# Mutating a minibinder against a DUF4124 protein

The target is a DUF4124 domain-containing protein from Betaproteobacteria.

Target sequence: MNKLLAAIALGVFATTAHAQYRCVENGHTLLTDRPCTSEEGQSDQQPQGKPNKVFGDAANSAYTTSTGGWRGQTQYQATVSGAVSPEAHAVVQMTIEIDPQGKVIGASPENGCKLKGLATPGVTAAIANLDVTFSECSYNGFNRRMSGRLAVYSAKKYAQLSLSGVSIGVGKITASFDIRATMRR

Starting binder: NDDDEDEEMKLIILFRFRRNMEDFFEMLANFLADPDGEDAEEEIEFLMAFLRELIRLYREYRRLSQ

Predicted structure:
């Protein structure tokens, strides 16, 4: 148990504010580094629709670490009402392609899943933040927006993919969805 | 209204915090298993990145609790 490292982490990174949210508050649209706080102003109420805002600042050599094709055996898992769902569980191959602008497309043909979305710069050159939407999955719970990261081990040419999503009911998480893989070129 | 949405956002933040804690400790275990290995420098960078995200999530949680 390394509670000391966790306590140090909570104290040290005070200045790392970065996510931009497009919120609607009382009829005003604003950009903030915090999730939206108004009624109907959900965190993605206004899509980040400017064509290169996400990637205009990241078009450099550091971002190329994650571009290209990746493949790997990918674990799909869901927890519904506190219990792991056997119907959702699958370990199937996923392929993804990330272009230099951060466009993500991918698929896991064996369970029907397709995905599309965006990669954005993470806090280091080795991490891409992912915001993707799954569709056509045979298990319908995965047909949703997912977020997570691709962390690249450049010396060994592989990466760790982690994507997750939640469904929220009356005041609680009613399901969570996790997709994880070790990805190779 | 606003209170309900803040409570839902706090649930999402707690979920993401837990996932990032799991990622952090998994990465820490990998580093401690071979601290002089080829991956050690990148693993430290990942640990620092996960720590930065944990701090961000903690601050957002506190903001919604005010």
């Amino acid at each position: 148990m390394n509670k000391l490292l966790a306590a140090i982490a909570l104290g040290v990174f005070a200045t790392t504010a970065h996510a931009q949210y497009r919120c609607v508050e009382n009829g005003h649209t604003l950009l903030t580094d915090r999730p939206c706080t108004s009624e109907e102003g959900q965190s993605d109420q206004q899509p980040q629709g400017k064509p290169n805002k996400v990637f205009g600042d990241a078009a450099n050599s550091a971002y190329t670490t994650s571009t290209g094709g990746w493949r790997g055996q990918t674990q799909y898992q869901a927890t519904v009402s506190g219990a792991v769902s056997p119907e959702a569980h699958a370990v199937v191959q996923m392929t993804i392609e990330i272009d230099p602008q951060g466009k993500v497309i991918g698929a896991s043909p064996e369970n029907g899943c397709k995905l599309k979305g965006l990669a954005t710069p993470g806090v280091t050159a080795a991490i891409a933040n992912l915001d993707v939407t799954f569709s056509e999955c045979s298990y319908n719970g995965f047909n949703r927006r997912m977020s997570g990261r691709l962390a690249v081990y450049s010396a060994k040419k592989y990466a760790q993919l982690s994507l997750s999503g939640v469904s929220i009911g009356v005041g609680k998480i009613t399901a969570s969805f996790d997709i994880r893989a070790t990805m190779r070129r | 209204n606003d209170d309900d949405e803040d409570e839902e956002m706090k649930l999402i933040i707690l979920f993401r915090f837990r996932r990032n804690m799991e990622d952090f400790f998994e990465m820490l275990a990998n580093f401690l298993a071979d601290p002089d290995g080829e991956d050690a420098e990148e693993e430290i960078e990942f640990l620092m990145a996960f720590l930065r995200e944990l701090i961000r999530l903690y601050r957002e949680y506190r903001r919604l609790s005010q």

Every structure and outcome here reflects a computer model's view of the interface, and none is a lab measurement.

Mutant 1. D6→E/Y58→D/R63→E on the binder: predicted binding is flat against the parent, meaning the best design so far, here the starting binder. Position 6 lies in the binder's first helix, and 58 and 63 in its second. None holds a steady contact with the target before or after, which may be why the extra negative charge matters so little. The pose shifts and binder F15 picks up target G165, but the mutations are not kept.

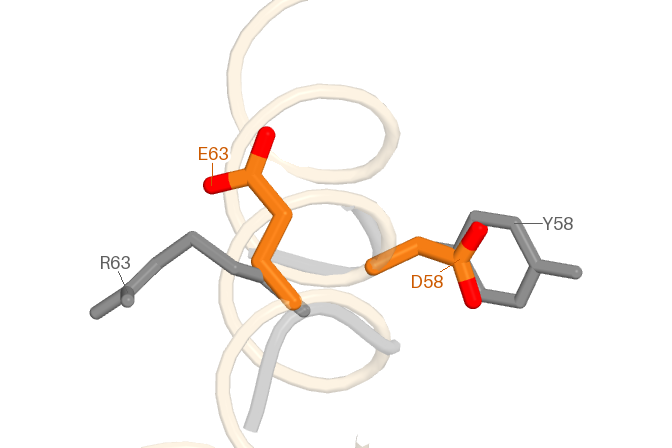
Y58→D and R63→E, with the old binder overlaid on the new pose, old side chains in gray and new ones in orange; target residues, otherwise blue, are too distant to draw. In every panel, a dashed line is a polar contact in that particular model; some don't hold up in repeat predictions, and the text doesn't count them.

Mutant 2. E5→R/M21→L/I55→L is predicted to leave the binder neither tighter nor looser than the parent. All three positions start without a lasting contact, and position 5 stays that way. L21 in the first helix now grazes target L5, and L55 in the second grazes target T16. These swaps between greasy side chains probably bury too little surface to count. The parent stays.

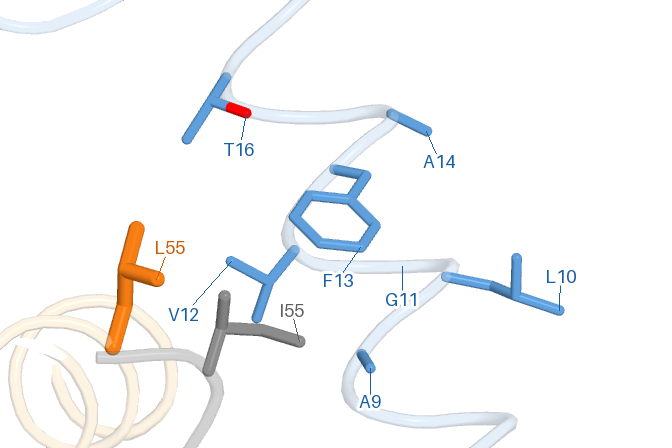
Binder I55→L, with target residues A9 through A14 and T16.

Mutant 3. Adding N20→T to the binder is expected to make binding weaker. In the parent, this first-helix asparagine forms a hydrogen bond with target R149, whereas threonine hardly reaches the arginine. An amide oxygen is a good acceptor for arginine, and a shorter, branched side chain may be unable to put its hydroxyl in the same place. N20 stays.

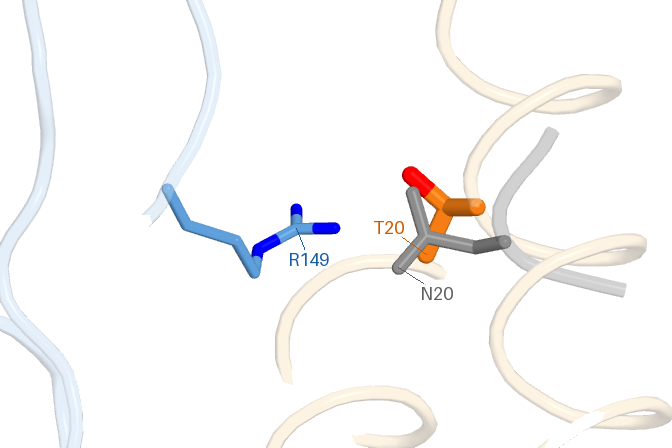
Binder N20→T beside target R149.

Mutant 4. D4→E on the binder: computed binding is level with the parent. The mutation keeps the negative charge and lengthens the side chain by one carbon, near the start of the first helix. Neither version has a steady partner on the target, so there seems little to gain or lose, and the parent is retained.

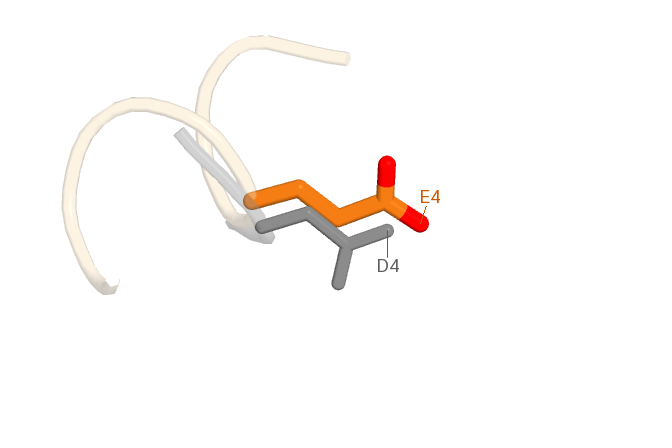
Binder D4→E, with the old binder overlaid on the new pose and no target residue near enough to draw.

Mutant 5. I12→Y/F25→S/L64→S likely makes the binder neither tighter nor looser, by the model's prediction. In the first helix, I12 rests against target I168, and the larger tyrosine rests against target V166 instead. Positions 25 and 64 have no stable contact in either form. As the pose adjusts, binder R16 gains a hydrogen bond to target S164, while binder E42 and F46 lose their packing with target Y153 and A151, respectively. The gains and losses may roughly cancel, and nothing is carried forward.

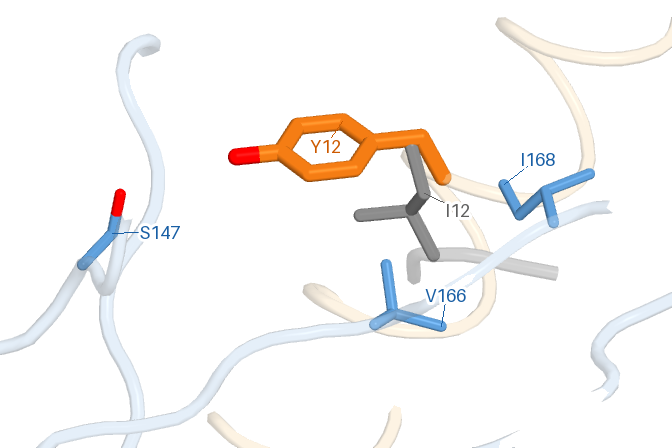
Binder I12→Y with target S147, V166 and I168.

Mutant 6. Adding R52→H to the binder is predicted to make binding tighter. The second-helix arginine only skims target V123 and T124, but histidine settles against V123. A compact, mostly neutral ring plausibly suits a valine better than a long, charged side chain does. The pose also shifts, and binder E38 gains a salt bridge to target K156, so the benefit need not be entirely local. This mutant becomes the parent.

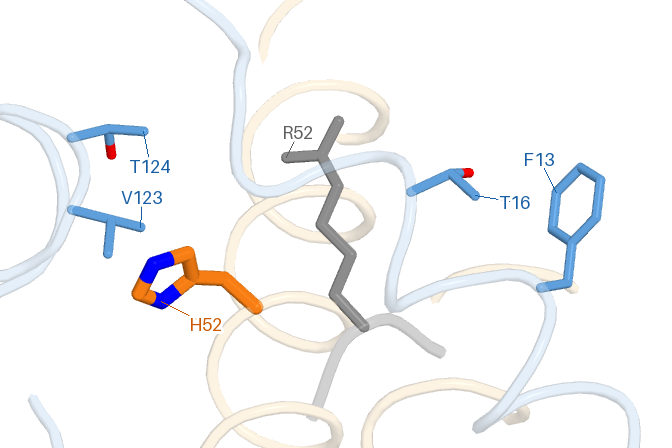
Binder R52→H with target F13, T16, V123 and T124.

Mutant 7. R19→N on the binder: predicted binding is sharply down from the new parent. R19 reaches from the first helix to form a salt bridge with target D178. Asparagine is shorter and uncharged, and it makes a hydrogen bond to target S164 instead. The size of the drop suggests that a neutral hydrogen bond is a poor substitute for this charge pair. R19 stays.

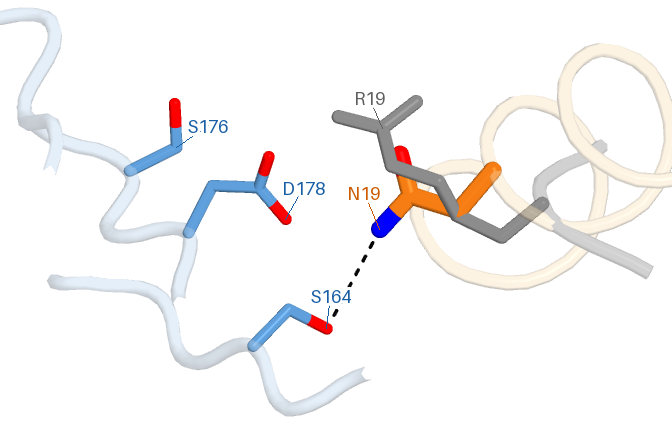
Binder R19→N with target S164, S176 and D178.

Mutant 8. E43→K makes for a looser binder than the parent in the prediction. Both side chains at this second-helix position merely brush target Y153, so the direct contacts do not explain the loss. Elsewhere, binder D39 comes away from Y153 and binder L51 meets target F13. Reversing the charge may be unwelcome on a helix that approaches target R149 and K156, though that is only an inference. The mutation is dropped.

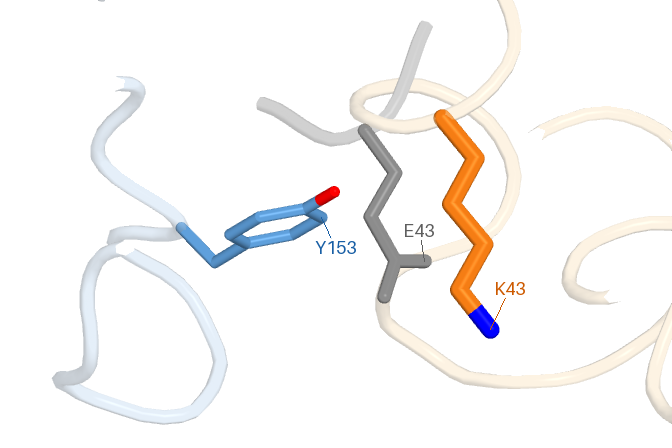
Binder E43→K beside target Y153.

Mutant 9. Adding N20→S/E45→M/I55→M is expected to make binding much weaker. Serine at position 20 keeps the hydrogen bond to target R149. On the second helix, E45 lightly touches target T124 and A126, while M45 grazes only T124, and M55 gains a contact with target V12. Binder R16 also loses a hydrogen bond to target S147. That loss, the shorter side chain at 20 or the missing charge at 45 could each contribute, but their effects cannot be separated here. The parent stands.

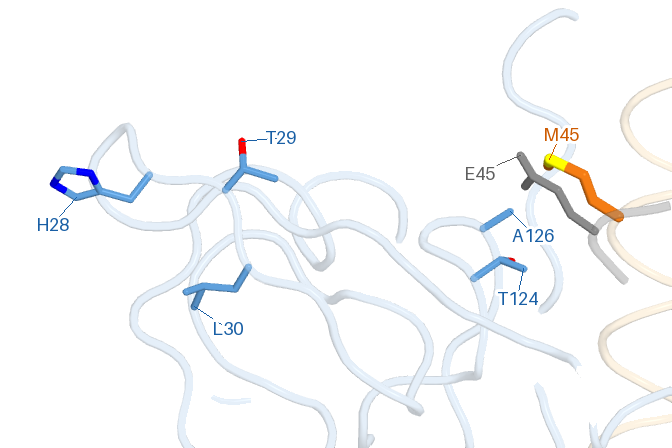
Binder E45→M with target H28, T29, L30, T124 and A126.

Mutant 10. R16→Y/D39→E/E42→D on the binder: modelled binding is up on the parent. In the first helix, R16's hydrogen bond to target S147 gives way to a tyrosine that lies against target S147 and S164 and bonds to the S164 backbone. In the second, E39 keeps the aspartate's packing with target Y153 and K156 and its salt bridge to K156, and adds a hydrogen bond to target Y158, plausibly through its longer reach. D42 holds on to target Y153 and the S154 backbone while adding a bond to the S154 side chain. Among other changes, binder E45 now bonds to target T124 and binder E38 loses its salt bridge. No single mutation can take the credit, and all three join H52 in the new parent.

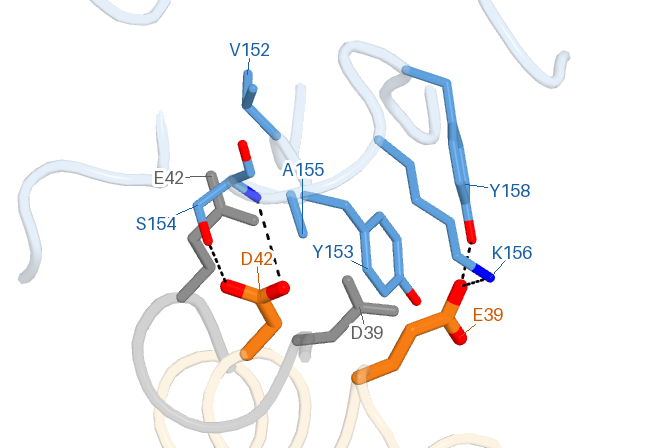
Binder E42→D and D39→E with target V152 through K156 and Y158.

Mutant 11. F50→L/R59→L/E60→I is predicted to give neither a tighter nor a looser binder. All three sit in the second helix. F50 leans on target R149, which the smaller leucine scarcely reaches, while positions 59 and 60 have no steady contact either way. Aromatic rings often pair well with arginine, but this pairing appears dispensable, at least alongside the other two mutations. The parent is unchanged.

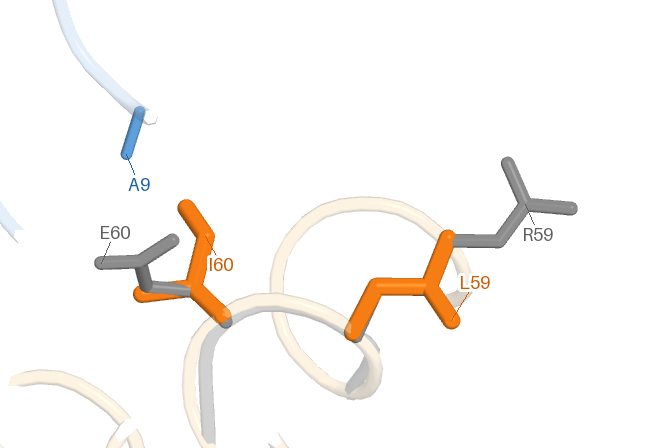
Binder E60→I and R59→L with target A9, the old binder overlaid on the new pose.

Mutant 12. Adding I13→T to the binder should make no difference to predicted binding. Although its first-helix neighbor I12 is part of the interface, position 13 has no lasting contact as either isoleucine or threonine. Consecutive residues in a helix point in different directions, which probably explains why a smaller, more polar side chain is tolerated. The mutation is not kept.

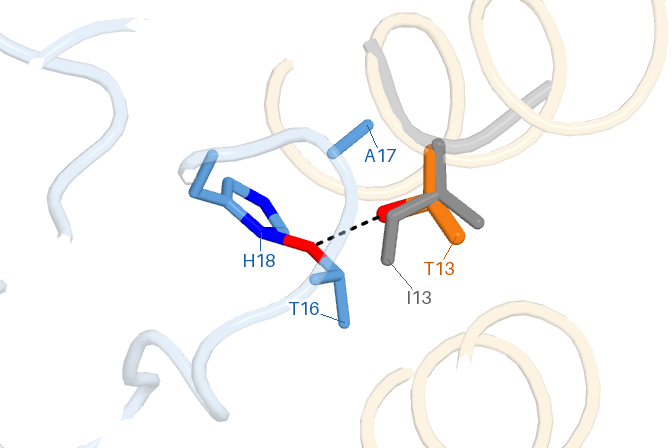
Binder I13→T with target T16, A17 and H18, the old binder overlaid on the new pose.

Mutant 13. L57→Y on the binder: computed binding is flat against the parent. The leucine, late in the second helix, makes no steady contact, and the bulkier tyrosine just grazes target L31. Such a glancing touch presumably buries little of the ring, and the parent keeps L57.

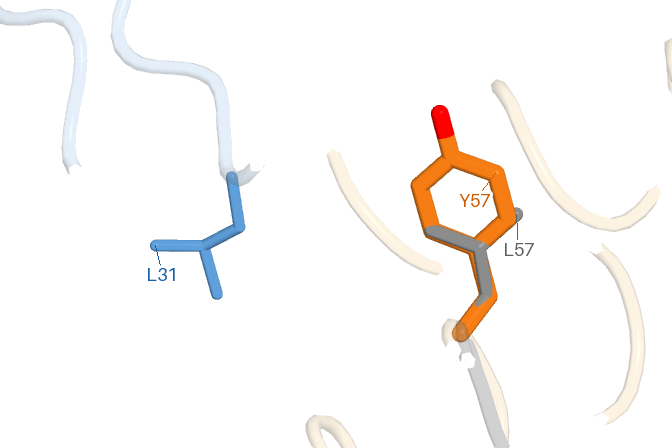
Binder L57→Y with target L31, the old binder overlaid on the new pose.

Mutant 14. Y16→H likely leaves the binder about as tight as the parent, according to the model. Histidine gives up tyrosine's hydrogen bond to the target S164 backbone and has only faint contact with target S147 and S164. The contacts alone would suggest a loss, so they do not explain this result. Tyrosine itself seems not to be essential to the gain in mutant 10, although removing R16 could still have mattered. Y16 stays.

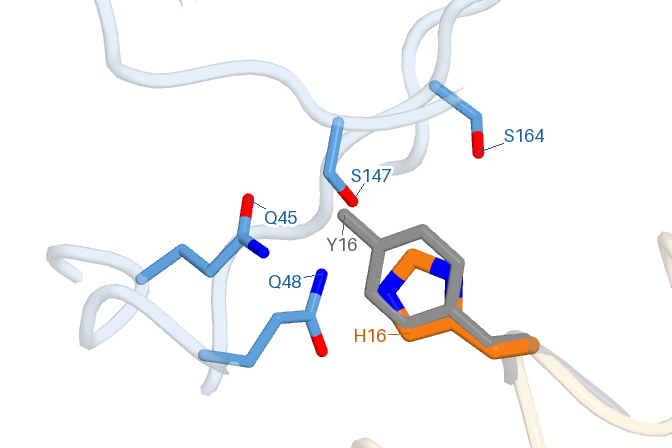
Binder Y16→H with target Q45, Q48, S147 and S164, the old binder overlaid on the new pose.

Mutant 15. Adding F46→R is predicted to make binding far weaker. From the second helix, F46 nestles into a largely hydrophobic patch formed by target I127, A151, V152 and Y153. Arginine still meets I127 and Y153, touches target T124 and bonds to the V152 backbone, but it loses A151 and the binder takes a different pose. The likely cost is placing a charge on a surface better suited to a nonpolar ring. F46 stays.

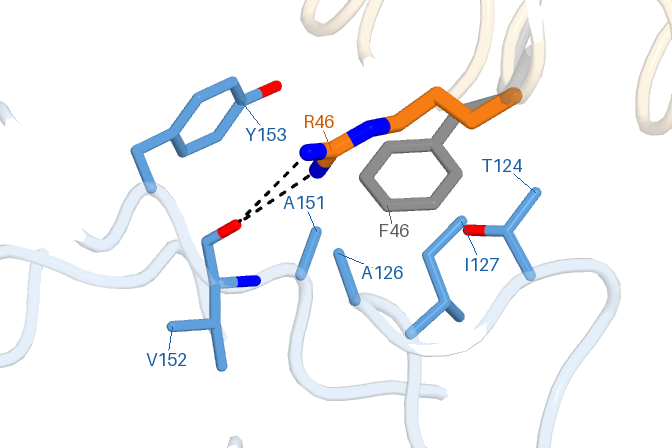
Binder F46→R with target T124, A126, I127, A151, V152 and Y153, the old binder overlaid on the new pose.

Mutant 16. E38→R on the binder: predicted binding is level with the parent. Position 38 lies in the loop between the helices. In this parent the glutamate only brushes target K156, and arginine has no stable contact at all. Binder E39 supplies the salt bridge to that lysine, which may be why reversing the charge next door is tolerated. The parent is retained.

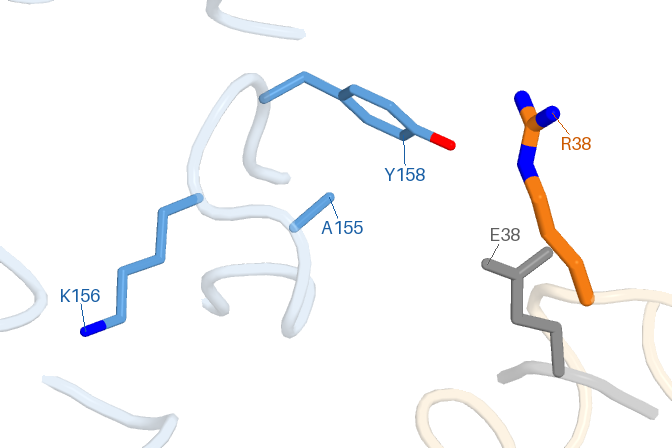
Binder E38→R with target A155, K156 and Y158.

Mutant 17. L11→T/R19→Y/E45→W is expected to give a much looser binder than the parent. In the first helix, L11 sits against target I168, G171 and K172, while threonine meets target I173 instead. Y19 spreads across target S162, S164, D178 and R180 and forms hydrogen bonds to D178 and the target L163 backbone, but arginine's salt bridge and its bond to target S176 are gone. W45 loses the glutamate's hold on target T124, and the binder adopts a different pose. Losing the salt bridge fits the drop in mutant 7, though any of the three mutations could contribute. None is kept.

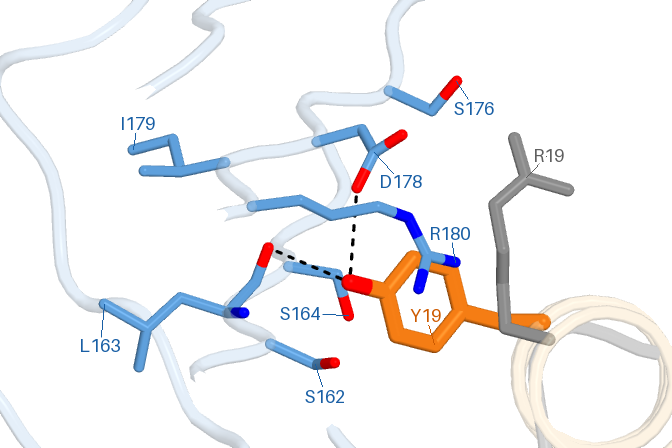
Binder R19→Y with target S162, L163, S164, S176, D178, I179 and R180.

The best design overall is mutant 10, which differs from the start by R16→Y/D39→E/E42→D/R52→H. It is predicted to bind far better than the starting binder, and its interface is modelled with confidence.

Final binder: NDDDEDEEMKLIILFYFRRNMEDFFEMLANFLADPDGEEAEDEIEFLMAFLHELIRLYREYRRLSQ

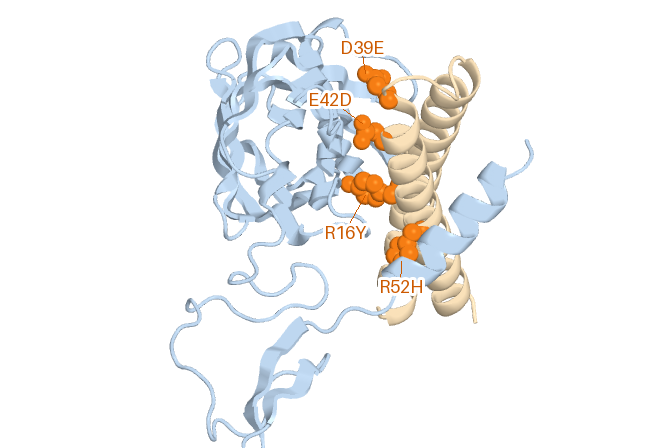
The whole final complex, with the target in pale blue, the binder in pale orange and side chains that differ from the start as orange spheres.

So what does this target want? The predictions most clearly favor an anchor on each binder helix: an arginine at 19 to pair with target D178, and a large nonpolar side chain such as phenylalanine at 46 to cover target I127, A151, V152 and Y153. They also prefer asparagine to threonine at binder position 20, facing target R149. Along the first helix, binder L11, I12 and F15 lay hydrophobic side chains over the target stretch from S164 to S176, and binder D23 pairs with target R149 and R180, although no mutant tests these four individually.

On the second helix, the predictions favor histidine over arginine at 52, against target V123, and a set of acidic side chains: E39 for target K156 and Y158, D42 for target S154, and E45 for target T124. The evidence for these acids comes only from combined mutations. Binder position 16 accepts either tyrosine or histidine.

The changes the predictions disfavor are removing the positive charge at binder position 19 and introducing one at 43 or 46. Mutations at positions with no steady target contact generally leave predicted binding where it was, and a new hydrogen bond does not appear to make up for a lost anchor.